Designing a nanobody against a Flavobacteriaceae iron-sulfur protein

The target is a 2Fe-2S iron-sulfur cluster-binding protein from Flavobacteriaceae.

Target sequence: MKKITIGESSFEFKKGTSMSDLYDFDTVIPFQCLKGRCGRCLVKTNYGDLGEITSKEKKLLKRLGFSIEEHRLLCQCTLEENSEVLPVLI

Starting nanobody, numbered sequentially like the target: QVKLEESGGGLVQAGGSLRLSCAASGRTDIIFFVGWFRQTPGKERELVAAIAWRRDRTHYADSVKGRFTISRDNAKSTVYLQMNSLKPEDTAVYYCAAYDDRSGDLYWGPGTQVTVSS

Predicted starting complex, target first:
Amino acid sequence: MKKITIGESSFEFKKGTSMSDLYDFDTVIPFQCLKGRCGRCLVKTNYGDLGEITSKEKKLLKRLGFSIEEHRLLCQCTLEENSEVLPVLI
Amino acid sequence: QVKLEESGGGLVQAGGSLRLSCAASGRTDIIFFVGWFRQTPGKERELVAAIAWRRDRTHYADSVKGRFTISRDNAKSTVYLQMNSLKPEDTAVYYCAAYDDRSGDLYWGPGTQVTVSS
């Protein structure tokens, strides 16, 4: 099991689980599209491994002016190691 | 459908302050966040600060943290950027933009010039 920390809340999933599964949990992340199109799941990464950034994720982050070195769209992530993120926009 | 208009730009000496305003009109119900961007000649636009339209969440570029404050007045549908401790490198055209997360569209204002002299 690996742990994802979102602000002050933590959740456990098996390695490789899609972070879109957080849609069904009570998180502060205002998921909507789950497809990397809307930007509502924008987070700043603190540590961990959230899987490879997708090309549509990279395009949206760059269009909105967010650094791809420090930001992810959580719905496009997989939980590969214990990780921590902070919500950017709610 | 969303119309944005910036105001408050101008010439100011280093160390000074300016407050930018971004008045939103039209279909403001579609706005997810409003951001302030800036652009210098020969460079791409960069995000300076953003504020969620319906929640008290903000984001700042590292280069402006502690010096700039983004805020909003819901009754006036207006977003502000308070810029303190201005440096010559803050000289740019400042644009506000509204993001509609449903369509993926950004709606841009025409921009306002900020010039910081040393």

All structures and binding outcomes here are computed predictions, unconfirmed by measurement.

1. The binder's Gly104, in CDR3, hydrogen-bonds through its backbone to the target's Arg63. Would you estimate that G104N improves, impairs or maintains binding? It is predicted to maintain it, so the starting design remains the current lead. Asn104 keeps the backbone bond and adds another to Arg63, apparently gaining little over bonding to water.

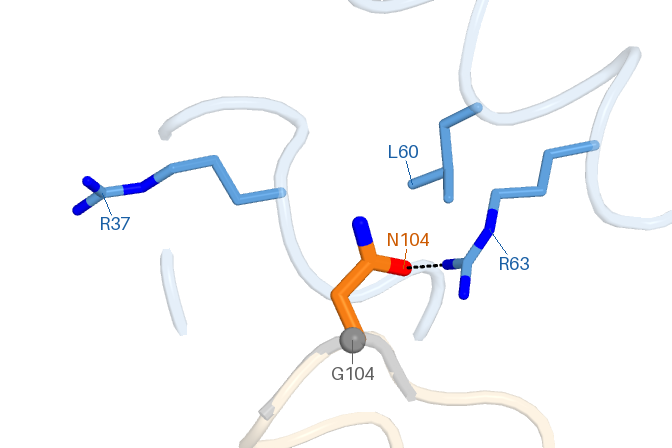
G104N near the target's Arg37, Leu60 and Arg63, with the old residue gray, the new one orange and the target's residues blue. Dashes in these pictures mark polar contacts in a single prediction; some don't hold up in repeat predictions, and the text doesn't count them.

2. In CDR1, the binder's Phe33 rests against the target's Leu64 and Leu89, while Tyr99 in CDR3 touches Cys38 and Leu64 and hydrogen-bonds to the Cys38 backbone. What's the verdict on F33W with Y99L? Unfavorable: predicted binding weakens, and both are dropped. The mutant cannot be placed reliably on the target. Tryptophan may crowd the site and leucine lacks tyrosine's hydroxyl, but their effects cannot be separated.

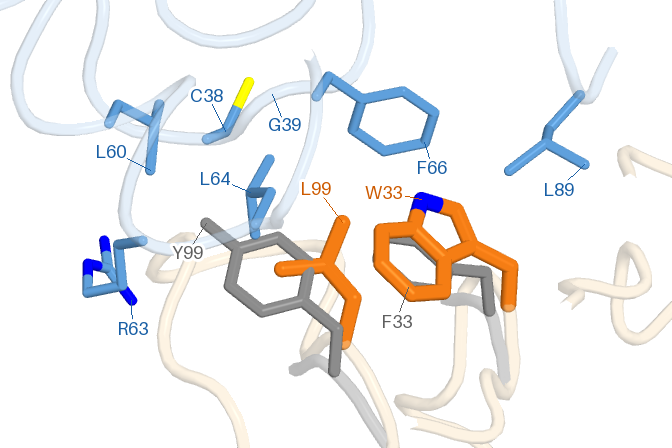
F33W and Y99L near the target's Cys38, Leu64, Phe66 and Leu89.

3. The binder's Gly104 offers only its backbone bond to the target's Arg63. If G104Y were made, would binding suffer? No, it is predicted to improve, and this becomes the current lead. Tyr104 keeps that bond and lies against the target's Arg37 and Cys38, probably helping by covering surface that glycine left bare. Elsewhere, the binder's Arg57 shifts its hydrogen bond from the Pro87 backbone to that of Ile90.

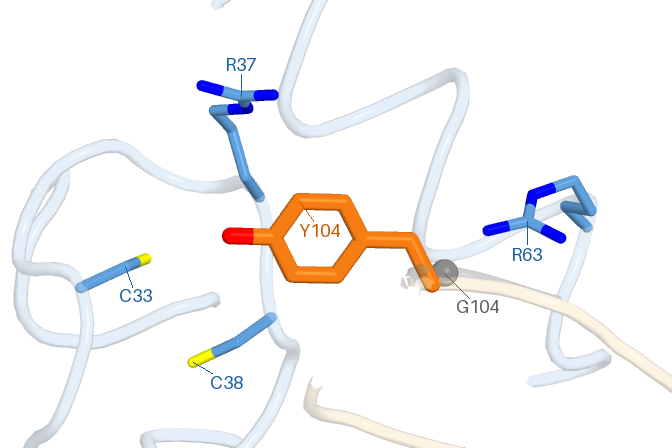
G104Y beside the target's Arg37, Cys38 and Arg63.

4. The binder's Phe32, in CDR1, leans on the target's Arg40. Arg57, in CDR2, touches Leu89 and Ile90 and bonds to the Ile90 backbone. What would you anticipate from F32L with R57T? A predicted decline, so neither stays. Leu32 touches Arg40 and Ile90, while Thr57 touches Leu89 and bonds to its backbone. The binder's Asp101 loses a backbone bond to Gln32. Losing a flat ring against arginine could matter, but either change might be responsible.

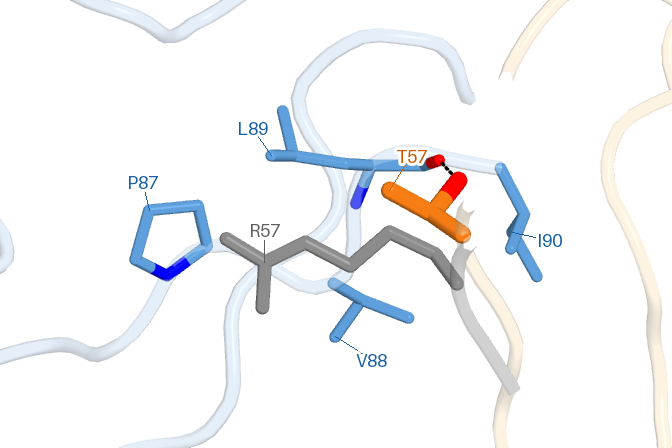
R57T beside the target's Pro87, Val88, Leu89 and Ile90.

5. The binder's Ala52, in CDR2, sits against the target's Leu89. Would A52I make it bind any differently from the current lead? Yes, far more weakly in the prediction, and alanine stays. No dependable bound arrangement emerges, suggesting that there is room for a methyl group but not a bulky, branched side chain.

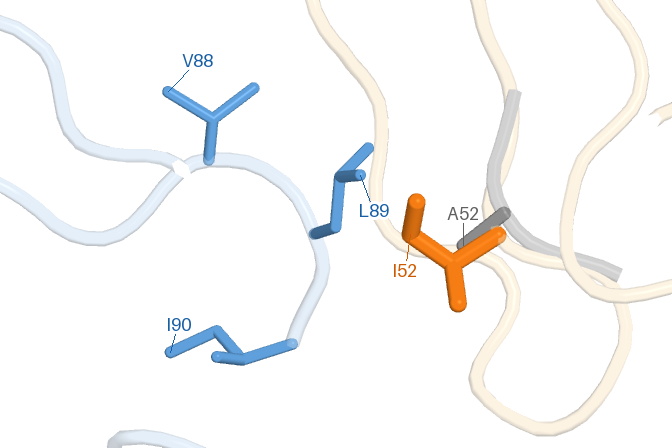
A52I near the target's Val88, Leu89 and Ile90.

6. The binder's Leu106, in CDR3, contacts Leu64 on a target helix. Can you tell whether L106I improves or worsens binding? It is predicted to worsen it and is set aside. Ile106 touches both Arg63 and Leu64, and the binder's Tyr99 gains a bond to the Arg37 backbone, but Arg57 loses its bond to Ile90. The local contacts do not explain the decline.

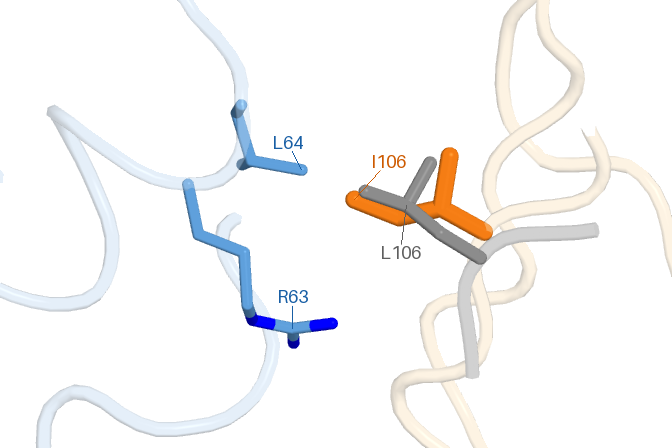
L106I beside the target's Arg63 and Leu64.

7. In CDR3, the binder's Asp101 lies against the target's Arg40, forms a salt bridge with it and makes a backbone bond to Gln32. Is D101S likely to improve, impair or maintain binding? Predicted binding improves, and the change joins the current lead. Ser101 keeps both partners, replacing the salt bridge with a hydrogen bond. Perhaps a small neutral group costs less to strip of water than a charged one.

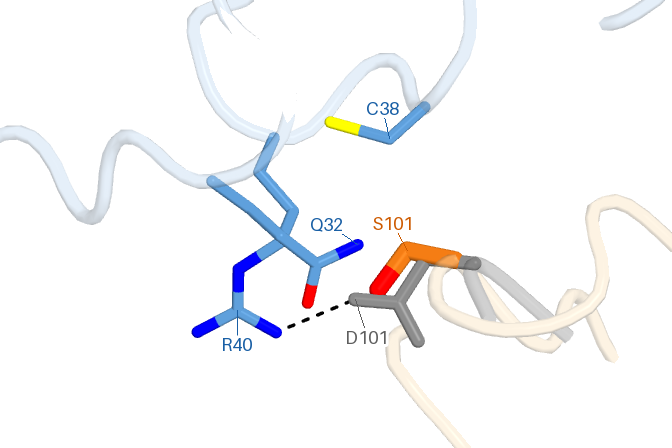
D101S near the target's Gln32, Cys38 and Arg40.

8. The binder's Arg55, in CDR2, rests on Ile90, the last residue of the target chain. What's the verdict on R55S? Favorable: predicted binding strengthens, and the change is kept. Ser55 hydrogen-bonds to the Ile90 backbone, although the binder's Arg57 loses touch with Leu89. A short polar group seems to suit this exposed backbone better than a long, flexible one.

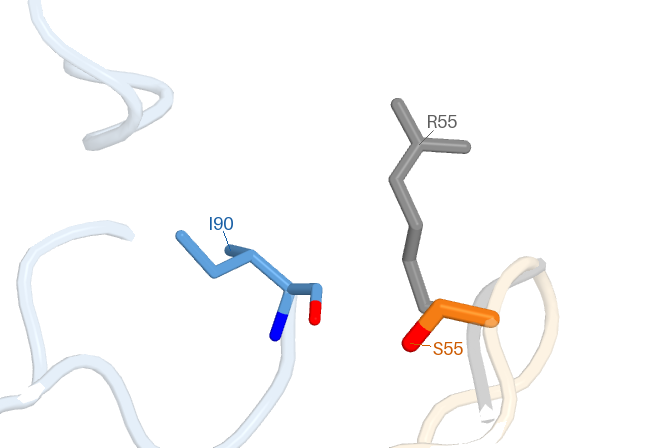
R55S beside the target's Ile90.

9. In the current lead, the binder's Leu106 touches both Arg63 and Leu64 of the target. If L106I were made now, would binding suffer? No, it is predicted to hold steady, and leucine remains. Ile106 touches only Arg63. The same change hurt earlier, so its effect may depend on the rest of the binder.

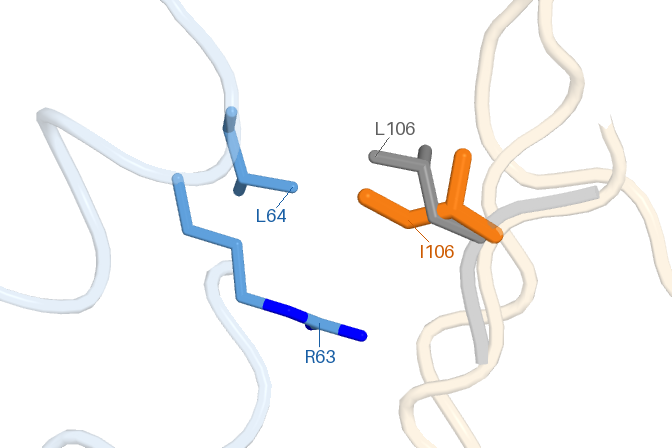
L106I with the target's Arg63 and Leu64.

10. In the binder's CDR2, Arg54 has no lasting target contact, while Arg57 lies along Pro87, Val88 and Ile90 and bonds to the Ile90 backbone. What would you expect from R54N with R57S? A predicted improvement, and both are carried forward. Asn54 still makes no stable contact. Ser57 touches the target's Leu89 and bonds to its backbone, and the binder's Ala50 now meets Leu89 too. The loop may settle closer, though neither change can be credited alone. Thr57 made the same contacts in a mutant that fared worse, so these bonds are no guarantee.

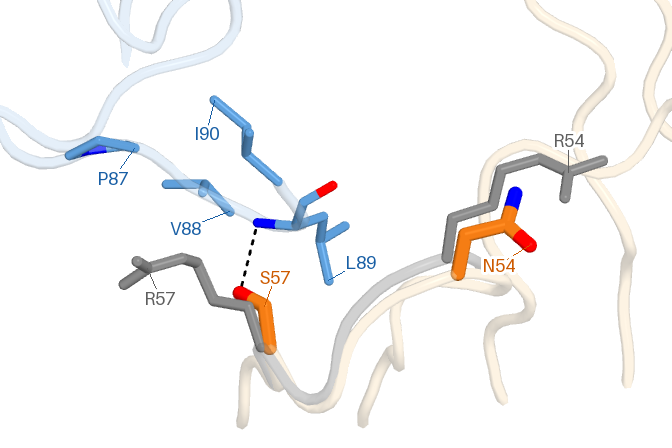
R54N and R57S with the target's Pro87, Val88, Leu89 and Ile90.

11. The binder's Tyr99 touches the target's Cys38 and Leu64 and bonds to the Cys38 backbone. Would Y99V bind any differently from the current lead? Yes, predicted binding is far weaker, and tyrosine stays. The mutant finds no convincing position on the target. Valine is probably too short to span both residues, and its side chain cannot hydrogen-bond.

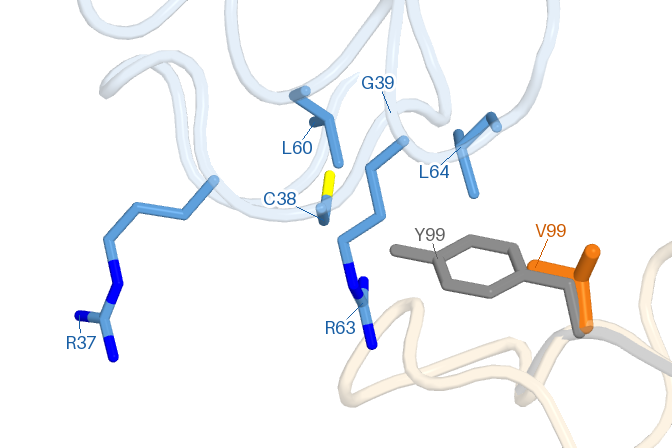
Y99V laid onto the earlier design's pose, near the target's Cys38 and Leu64.

12. The binder's Leu106 lies against the target's Arg63 and Leu64. Does L106M improve or worsen binding? Neither; it is predicted to be neutral and is not adopted. Met106 touches only Leu64, but its similar nonpolar bulk seems to suffice.

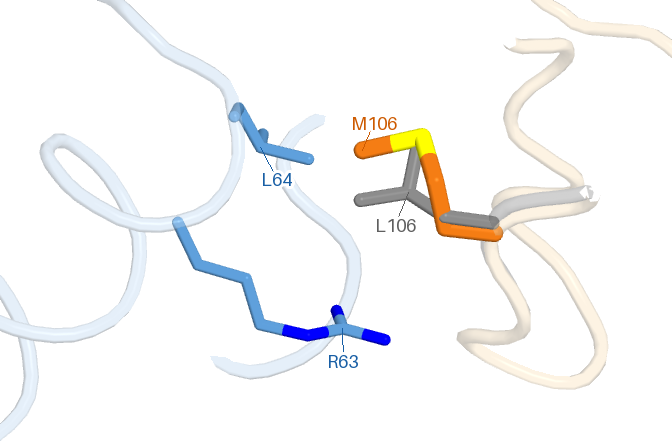
L106M beside the target's Arg63 and Leu64.

13. The binder's Tyr104 covers the target's Arg37 and Cys38, with a backbone bond to Arg63. Would you estimate that Y104F improves, impairs or maintains binding? It is predicted to maintain it, leaving the current lead unchanged. Phe104 retains all these contacts, so the hydroxyl appears dispensable.

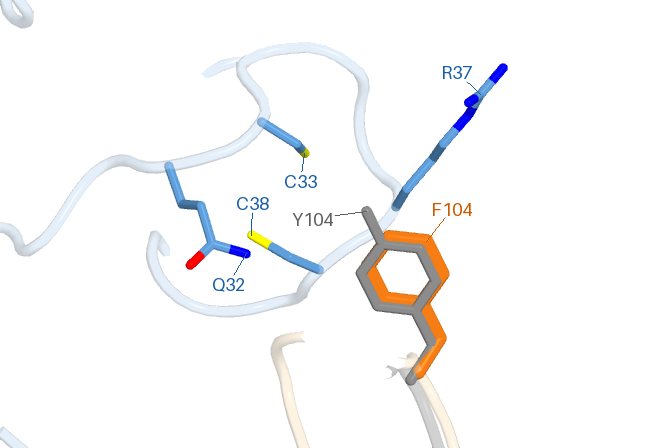
Y104F near the target's Gln32, Cys33, Arg37 and Cys38.

14. The binder's Tyr104 is uncharged where it meets the target's Arg37 and Cys38. What's the verdict on Y104E? Indifferent: predicted binding is much the same, so tyrosine remains. Glu104 preserves the contacts and adds a salt bridge to Arg37. The ring seems unnecessary, and the charge pair may only repay the cost of shedding water.

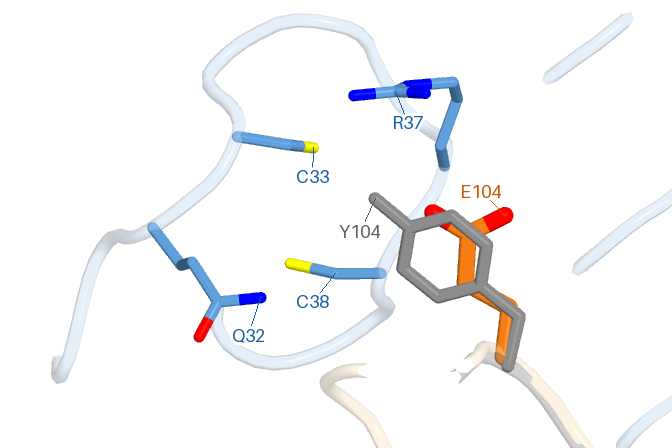
Y104E near the target's Gln32, Cys33, Arg37 and Cys38.

15. Again the binder's Tyr104 starts against the target's Arg37 and Cys38. If Y104R were made, would binding suffer? No, it is predicted to hold steady, and the current lead stands. Arg104 loses Cys38 but keeps the backbone bond to Arg63 and touches Arg37 despite their like charges. Reaching Arg37 appears to matter more than charge.

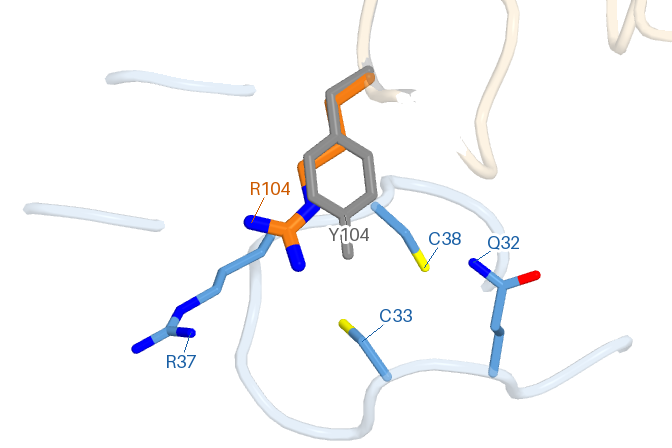
Y104R near the target's Gln32, Cys33, Arg37 and Cys38.

16. The binder's Tyr99 spans the target's Cys38 and Leu64, bonding to the Cys38 backbone. What would you anticipate from Y99R? A steep predicted decline, so it is discarded. No reliable complex is modelled. Arginine has length and hydrogen-bond donors, but probably cannot replace a neutral ring in this partly nonpolar spot.

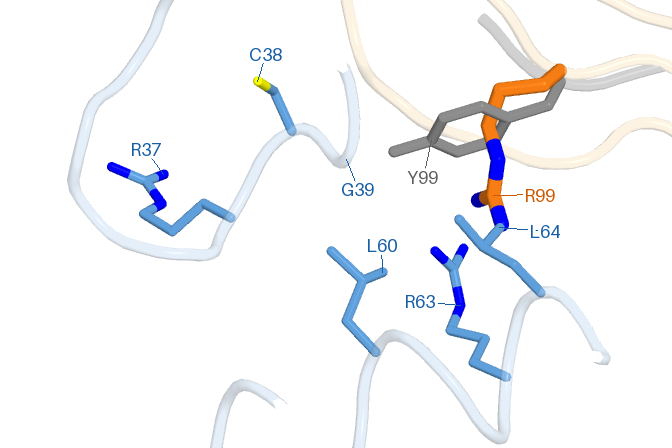
Y99R laid onto the earlier design's pose, near the target's Cys38, Arg63 and Leu64.

17. The binder's Leu106 nestles against the target's Arg63 and Leu64. Would L106S bind any differently from the current lead? Yes, far more weakly by prediction, and leucine stays. Ser106 only grazes Arg63 and loses Leu64. Since isoleucine and methionine each got by with one of these contacts, the likely problem is lost nonpolar bulk.

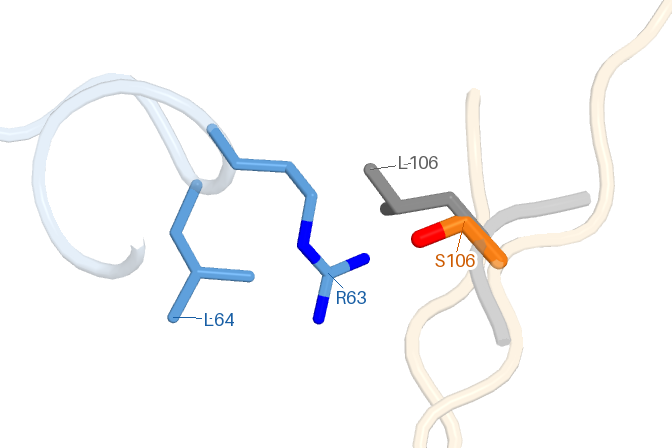
L106S beside the target's Arg63 and Leu64.

The best design carries R54N, R55S, R57S, D101S and Y104 in place of Gly104 (G104Y). It is predicted to bind far better than the start, with a confidently modelled interface.

Final sequence: QVKLEESGGGLVQAGGSLRLSCAASGRTDIIFFVGWFRQTPGKERELVAAIAWNSDSTHYADSVKGRFTISRDNAKSTVYLQMNSLKPEDTAVYYCAAYDSRSYDLYWGPGTQVTVSS

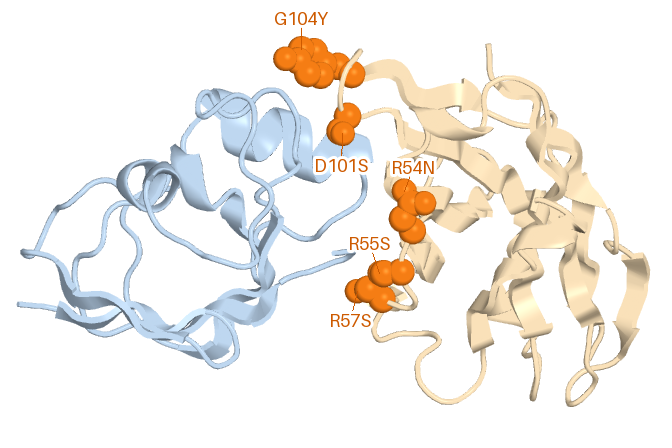
The final complex, with the target pale blue, the binder pale orange and side chains that differ from the start as orange spheres.

The predictions favor nonpolar cover for the target's Leu64, Phe66 and Leu89, supplied by the binder's Phe33, Phe37, Leu47, Ala50, Ala52, His59, Tyr99 and Leu106. Among the residues tried, they favor tyrosine at 99, which also bonds to the target's Cys38 backbone, small alanine at 52, and leucine or a similar nonpolar side chain at 106, though isoleucine is less dependable. Phe32 and Phe33 were changed only in pairs, so their individual importance is uncertain.

Around that core, the predictions favor serine at binder position 101, facing the target's Arg40, and at 55, facing the Ile90 backbone. Serine at 57 bonds to the Leu89 backbone but is supported only together with Asn54. Position 104 seems to need a side chain long enough to reach the target's Arg37, whatever its charge. The predictions argue against bulk at 52, a short or charged replacement at 99, a small polar residue at 106, and assuming that an extra hydrogen bond or salt bridge must help.